# Antibody variants against a DUF6415 family natural product biosynthesis protein

Target, a DUF6415 family natural product biosynthesis protein: MDTPLGPEVLVGLLAKMHSWQPFDGDALLDDVAAALDDVAPEAEDIGELTARLSRHLVQLVHIAAAVQAERPDECIARLLAWARPLADAELPADRRESVGHVRRIGWAVDGLLERLVETRSLRAAA

Starting Fv, with heavy (HC) and light (LC) chains each numbered sequentially: VH: QVQLVQSGAEVKKPGASVKVSCKAFGYIFLLSLIHWVRQAPGQGLEWVGWIYPRSGTTNYAQKFQGRVTMTRDTSISTAYMELSRLRSDDTAVYYCARANPGFQARDIWGQGTMVTVSS VL: DIQMTQSPSSVSASVGDRVTIACRASESVNGWLNWYQQRPGKAPQLLIYAASLLKSGVPSRFSGSGSGTDFTLTINSLQPEDFATYYCQQTWDLPFTFGGGTKLEIK

Folding the sequences together gives this model.
Amino acid sequence: MDTPLGPEVLVGLLAKMHSWQPFDGDALLDDVAAALDDVAPEAEDIGELTARLSRHLVQLVHIAAAVQAERPDECIARLLAWARPLADAELPADRRESVGHVRRIGWAVDGLLERLVETRSLRAAA
Amino acid sequence: QVQLVQSGAEVKKPGASVKVSCKAFGYIFLLSLIHWVRQAPGQGLEWVGWIYPRSGTTNYAQKFQGRVTMTRDTSISTAYMELSRLRSDDTAVYYCARANPGFQARDIWGQGTMVTVSS
Amino acid sequence: DIQMTQSPSSVSASVGDRVTIACRASESVNGWLNWYQQRPGKAPQLLIYAASLLKSGVPSRFSGSGSGTDFTLTINSLQPEDFATYYCQQTWDLPFTFGGGTKLEIK
């Protein structure tokens, strides 16, 4: 953020943030950590983890798309191009492929979150 | 400014352990993975592993599994890498690096810590 | 593990030359390919991420291209500060792996 925002822009940002569902950063970061762990999730747990991470990803994709429309960023654009197909994809039936899939979702969630925080487009939970 | 500052050079004998520190400044330590990469003299770069500072979750290259331990102290924004049962071929510069802008690209690197293992 | 092969291992060139460095992955890395520059005695520095995106502050004479398994770094109009070693790295799958490096020397 290079300059102070004007009053009309600040009001618009606050209204957008107010209408946004509360972002549970702790739950998101815990799910990312589980996906990236050296020990892969158990077969009975991977479906639930994938579902939670996919919901986090959809939320971040929507936030990033809105931010991108106002202030384009090349890194976010590339992350969105990668993340959108993942958000729509079904969990593969094969065990090894499903572990790879959940990890790629985890990386996409992590990358979008880090970039949105870095560009001051989203505050991380303290 | 964003930076990573590492502990000083170490000289060790075979069989000993070394613990290298990496202190972060100017960004939210909890949000970015810290990678460890080493480089033997005259050689290329070799990924050792990462730690996720928020959870302490780690991932190590198989070559180092059982000899490396990565930890952190979130109260002082510091990551650590400990390598045990040192051998002469562990002589290298050890770097820590932050993963940002994304794609696990490492945009901020520590200055490196030379670890020399000699009889 | 995904193996990364860089070629050439070294190249001699003059200021003003165009140099192309290749990096090949043993399997697709889907554009999750980063390039680093390392000057003697210094830590590596990120040049290019996601195959083709320049890190902020990197001169436009550097460019990256490729997808799947085959990637290139091109340096147009070499400058004296460009004489260094260059590494590619895949970050698609664990363990993350580097190419063997390409040393760019002054002719």

All structures and binding effects described here are computed by a model rather than measured.

## 1. HC R54Y

HC Arg54, in CDR-H2, lies against target Asp26 and Leu29 and forms salt bridges with Asp26 and Asp30. The tyrosine variant is predicted to bind far better and becomes the best design so far.

Tyr54 hydrogen-bonds to the target's Asp26 backbone and to Asp30, while packing against Leu29 and Asp30. A ring tipped with a hydroxyl probably suits this helix better than a flexible cation, although the pose also shifts and other contacts may contribute.

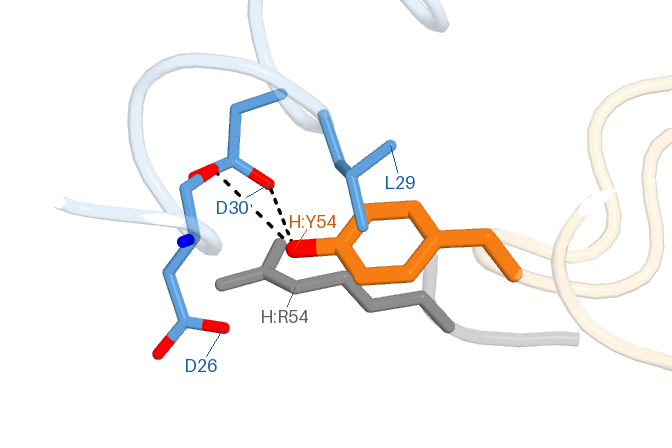
HC R54Y, with the old side chain in gray, the new one in orange, and target Asp26, Leu29 and Asp30 in blue. Only one of the repeated predictions is pictured each time, with dashes for its possible hydrogen bonds; the text follows the consensus of the predictions, so the two can differ.

## 2. HC L31W + S55V + N59G

HC Leu31, in CDR-H1, touches target Leu29 and Glu114. In CDR-H2, Ser55 grazes target Ala33 and Asn59 hydrogen-bonds to target Asp38. Predicted binding is far weaker, and the variant is dropped.

Trp31 reaches target Leu29, Leu113, Val117 and Ala124, Val55 stays peripheral, and Gly59 loses the hydrogen bond. Tryptophan's bulk or glycine's flexibility could be responsible, but their effects cannot be separated.

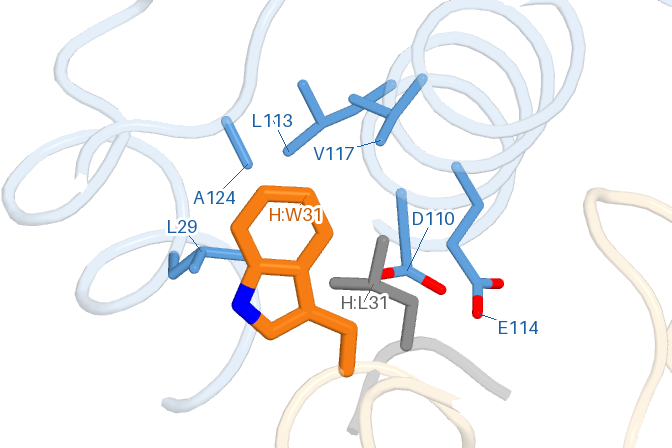
HC L31W with target Leu29, Leu113, Glu114, Val117 and Ala124.

## 3. HC S55I + HC P101A + LC L94A

HC Ser55 skims target Ala33, Pro101 in CDR-H3 rests on target Gly111, and Leu94 in CDR-L3 meets target Arg103. By the model, this variant is far less likely to bind, so it is set aside.

The antibody cannot be placed reliably, leaving no contacts to explain the loss.

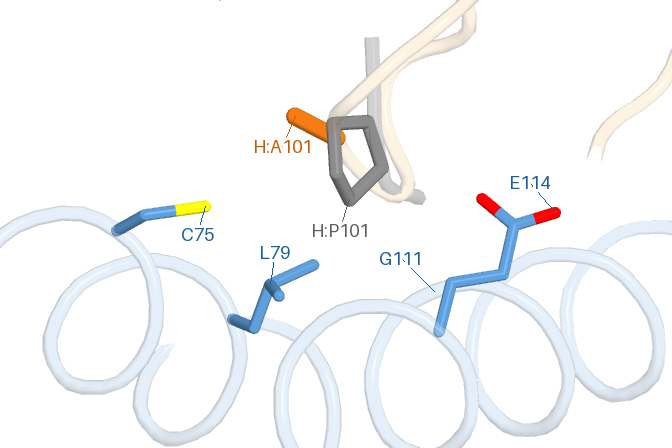
HC P101A with target Cys75, Leu79, Gly111 and Glu114.

## 4. HC T57V

HC Thr57, in CDR-H2, only brushes target Ala33. Valine leaves predicted binding about the same, and threonine stays.

Val57 lies against target Ala33, Leu36 and Asp37. A methyl in place of the hydroxyl seems to fit this partly nonpolar patch without adding much.

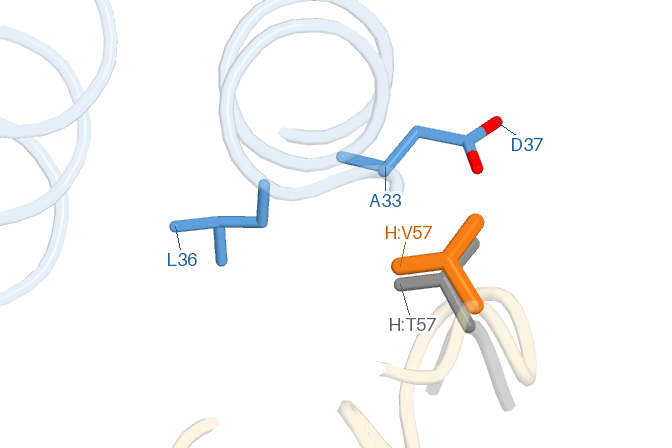
HC T57V beside target Ala33, Leu36 and Asp37.

## 5. HC S32P + S55A + Q104M

HC Ser32, in CDR-H1, hydrogen-bonds to target Glu114, Ser55 grazes target Ala33, and Gln104 in CDR-H3 leans on target Trp107. The variant is predicted to bind about as well as the best design so far and is not kept.

Pro32 touches Glu114 without the hydrogen bond, while Ala55 and Met104 retain their predecessors' contacts. That bond may be dispensable, or new LC hydrogen bonds to target Arg78 may compensate.

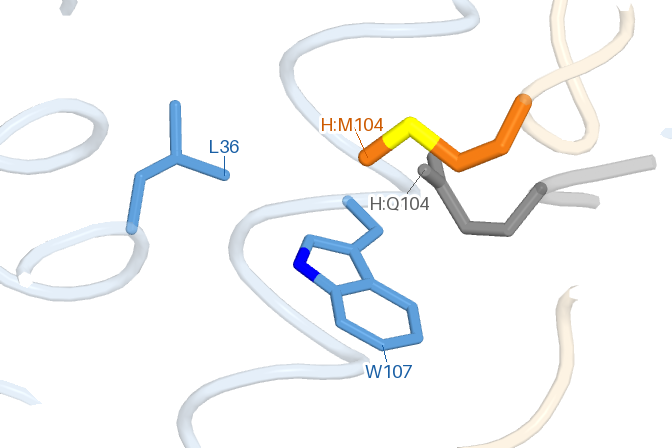
HC Q104M near target Leu36 and Trp107.

## 6. LC Y49K

LC Tyr49, a framework residue, hydrogen-bonds to target Arg78. Lysine is predicted to weaken binding greatly, so tyrosine is retained.

Lys49 finds no stable partner, and the salt bridge from LC Asp93 to target Arg103 also disappears. Losing the hydrogen bond while bringing a positive charge near Arg78 is a likely cause.

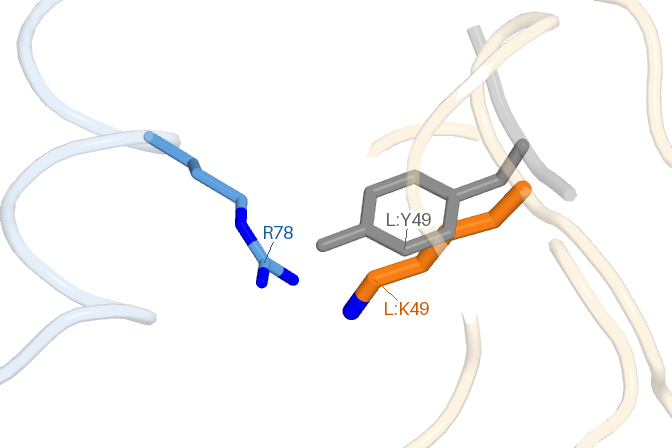
LC Y49K with target Arg78.

## 7. HC N59D

HC Asn59 packs against and hydrogen-bonds to Asp38 in a target loop. With aspartate, the design is predicted to bind worse, and the substitution is discarded.

Asp59 hardly reaches Asp38, and HC Phe103 loses contact with target Leu79. Since aspartate and asparagine are similar in size, repulsion from the acidic loop is a plausible explanation.

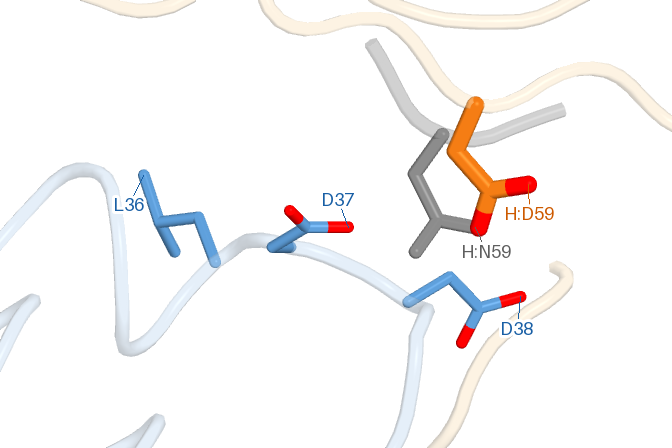
HC N59D beside target Leu36, Asp37 and Asp38.

## 8. LC K55Q

LC Lys55, in CDR-L2, makes no lasting contact with the target. Glutamine is predicted to strengthen binding and is carried forward alongside HC R54Y.

Gln55 has no stable partner either. Elsewhere, HC Thr57 gains contact with target Leu36, and HC Asn59 loses its hydrogen bond. These changes do not clearly explain the gain, though less positive charge in the loop facing target Arg78 may help.

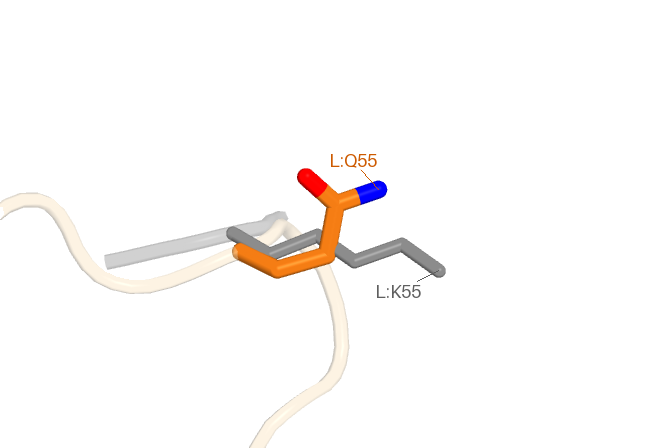
LC K55Q, with no target residue close enough to be drawn.

## 9. HC Y27R + Y54I + S55L

HC Tyr27, in CDR-H1, has no consistent target contact. HC Tyr54 touches target Leu29 and hydrogen-bonds to Asp30, while HC Ser55 skims target Ala33. Predicted binding is weaker, and none of the substitutions is kept.

Arg27 reaches target Asp2 and Leu5 but also meets the like-charged Arg120. Leu55 settles on Ala33, and Ile54 touches target Pro7 and Leu29 without bonding to Asp30. That missing bond and the charge repulsion may outweigh the added packing.

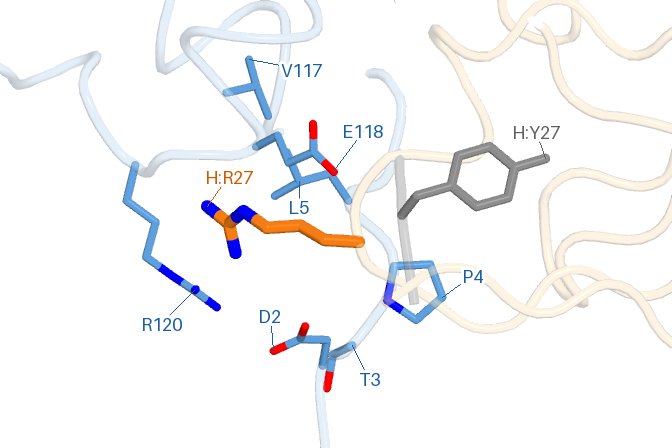
HC Y27R with target Asp2, Leu5, Val117, Glu118 and Arg120.

## 10. HC Y54L

HC Tyr54, with its contact to target Leu29 and hydrogen bond to Asp30, is now replaced alone. The leucine variant is predicted to bind far worse, so tyrosine stays.

Leu54 keeps only the Leu29 contact. Taken with the arginine and isoleucine results, this suggests that the site favors aromatic packing and hydrogen bonding together.

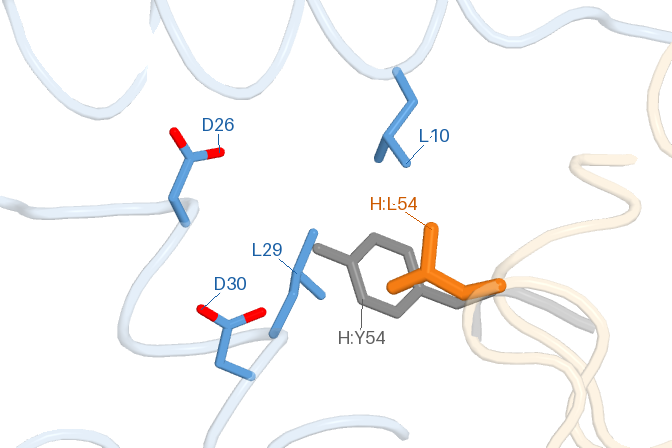
HC Y54L with target Leu10, Asp26, Leu29 and Asp30.

## 11. HC Y27F + S55N + R98N

HC Tyr27 lacks a regular partner, Ser55 brushes target Ala33, and Arg98 in CDR-H3 forms a salt bridge with target Glu118. Predicted binding is essentially unchanged, and the best design so far stands.

Phe27 and Asn55 remain peripheral, while Asn98 gives up the salt bridge and just grazes target Glu114. Either the bridge matters little, or new CDR-H2 hydrogen bonds to the target's Leu36 backbone and Asp37 may offset its loss.

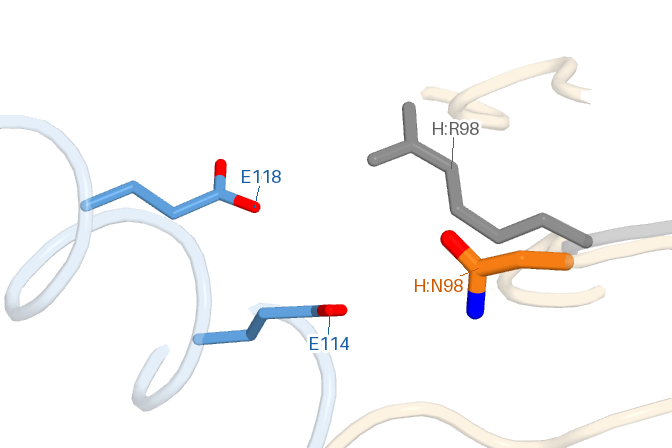
HC R98N near target Glu114 and Glu118.

## 12. HC P101G

HC Pro101 sits against a target helix at Gly111 and Glu114. Glycine makes the design less likely to bind, by the model, and is not adopted.

Gly101 makes only glancing contact with target Trp107, Gly111 and Glu114. The proline ring probably fills the space over Gly111 and stiffens CDR-H3.

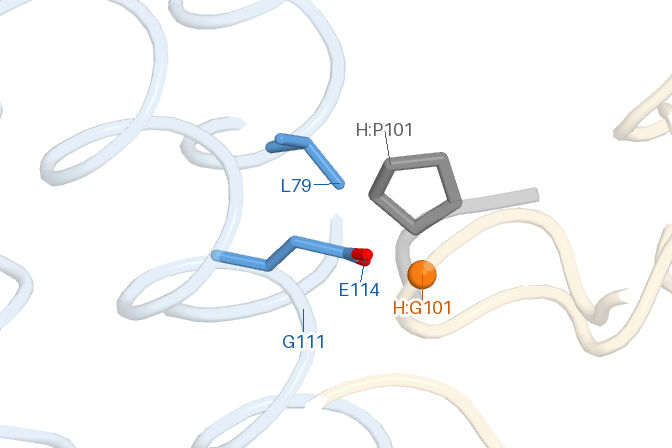
HC P101G with target Leu79, Gly111 and Glu114.

## 13. HC T57V + HC R106F + LC T91V

HC Thr57 touches target Leu36, Arg106 in CDR-H3 has no persistent target contact, and Thr91 in CDR-L3 grazes target Trp107. This combination is predicted to bind better and becomes the best design so far.

Val57 covers target Ala33, Leu36 and Asp37, whereas Phe106 and Val91 add no direct contacts. Elsewhere, the HC Gly102 backbone and LC Ala50 engage target Trp82, and HC Pro101 reaches target Asp110, though HC Ser32 loses its hydrogen bond. Because T57V alone is neutral in variant 4, one or both of the other substitutions may help by repositioning the loops.

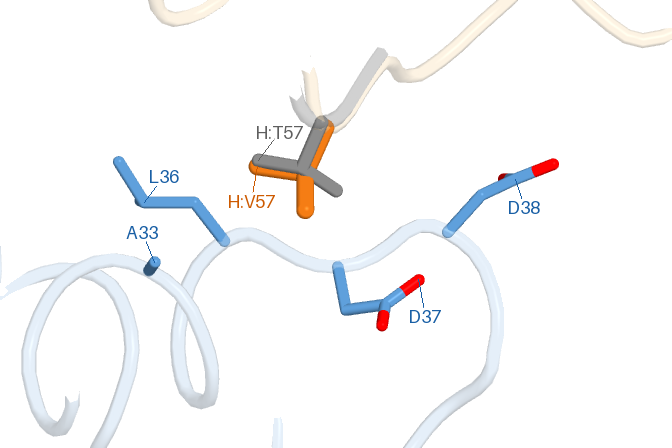
HC T57V with target Ala33, Leu36, Asp37 and Asp38.

## 14. LC W32Y

LC Trp32, in CDR-L1, nestles against target Trp82, Arg104 and Trp107. Tyrosine makes little difference to predicted binding, and tryptophan is retained.

Tyr32 touches the same residues, suggesting that a smaller aromatic side chain is enough here.

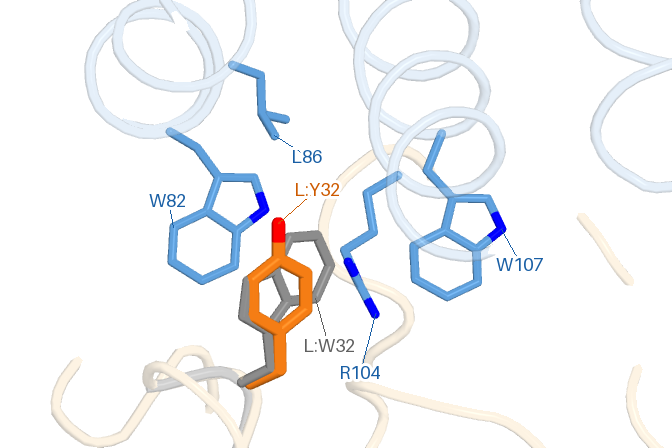
LC W32Y among target Trp82, Leu86, Arg104 and Trp107.

## 15. HC N59R

HC Asn59 now rests against target Asp38 without a hydrogen bond. By the model, the arginine variant is about equally likely to bind, so asparagine stays.

Arg59 forms a salt bridge with Asp38 but also approaches target Arg103. Attraction and repulsion may roughly cancel.

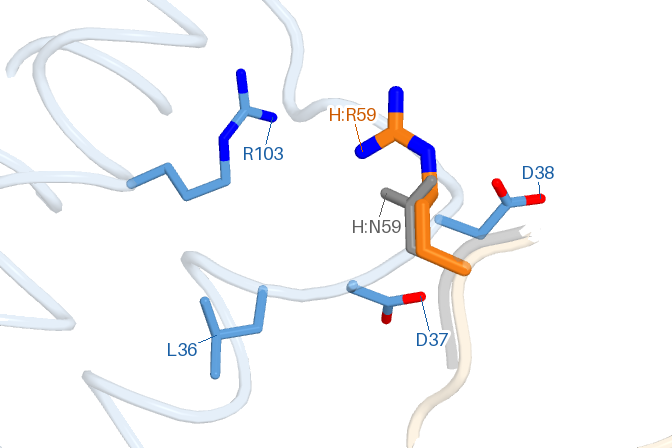
HC N59R with target Leu36, Asp37, Asp38 and Arg103.

## 16. HC V57T

HC Val57 contacts target Ala33, Leu36 and Asp37. Restoring threonine leaves predicted binding much as it is, and valine remains.

Thr57 keeps only Leu36. This agrees with variant 4 and points to HC R106F, LC T91V or both as the source of the gain in variant 13.

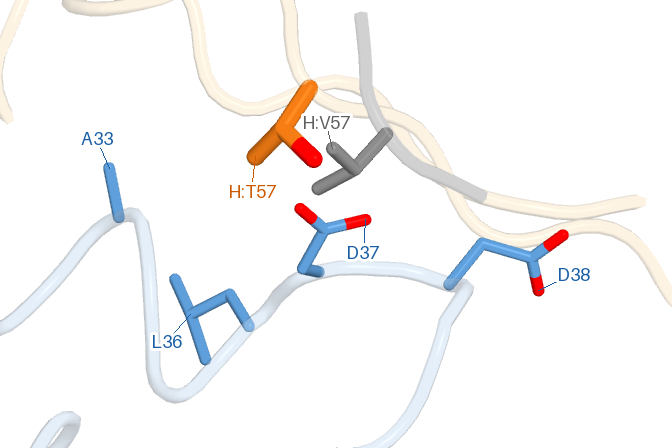
HC V57T beside target Ala33, Leu36, Asp37 and Asp38.

## The final design and what the predictions favor

Variant 13 is the best overall, carrying HC R54Y + T57V + R106F and LC K55Q + T91V. It is predicted to bind far better than the starting design, with a confidently modelled interface.

Final sequence: VH: QVQLVQSGAEVKKPGASVKVSCKAFGYIFLLSLIHWVRQAPGQGLEWVGWIYPYSGVTNYAQKFQGRVTMTRDTSISTAYMELSRLRSDDTAVYYCARANPGFQAFDIWGQGTMVTVSS VL: DIQMTQSPSSVSASVGDRVTIACRASESVNGWLNWYQQRPGKAPQLLIYAASLLQSGVPSRFSGSGSGTDFTLTINSLQPEDFATYYCQQVWDLPFTFGGGTKLEIK

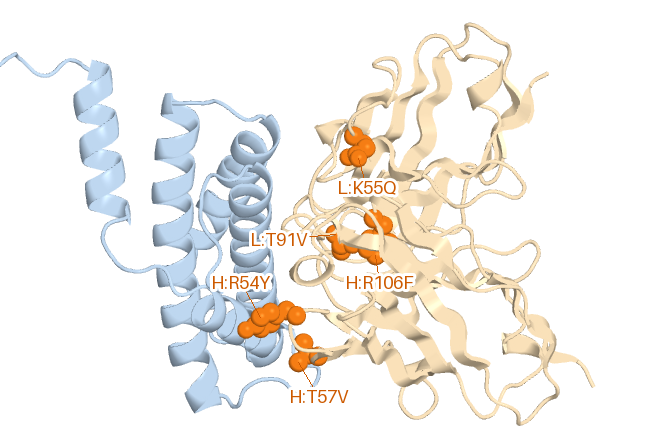
The final complex, with the target in pale blue, the antibody in pale orange, and side chains that differ from the start as orange spheres.

The predictions most clearly favor tyrosines that hydrogen-bond to charged residues on the target's helices: HC Tyr54 at Asp30 and LC Tyr49 at Arg78. They also favor proline at HC 101, against target Gly111. Around target Trp82 and Trp107, the modelled interface is largely aromatic. LC 32 accepts tryptophan or tyrosine there, while HC Phe103 and LC Phe96 make contacts but are untested.

Away from direct contact, the model prefers glutamine to lysine at LC 55 and appears to favor the nonpolar pair HC Phe106 and LC Val91, whose separate roles are unresolved. It accepts threonine or valine at HC 57 and asparagine or arginine at HC 59, where extra packing or a salt bridge brings no clear gain.

The predictions argue against arginine or a purely aliphatic side chain at HC 54, lysine at LC 49, aspartate at HC 59 beside target Asp38, and glycine at HC 101.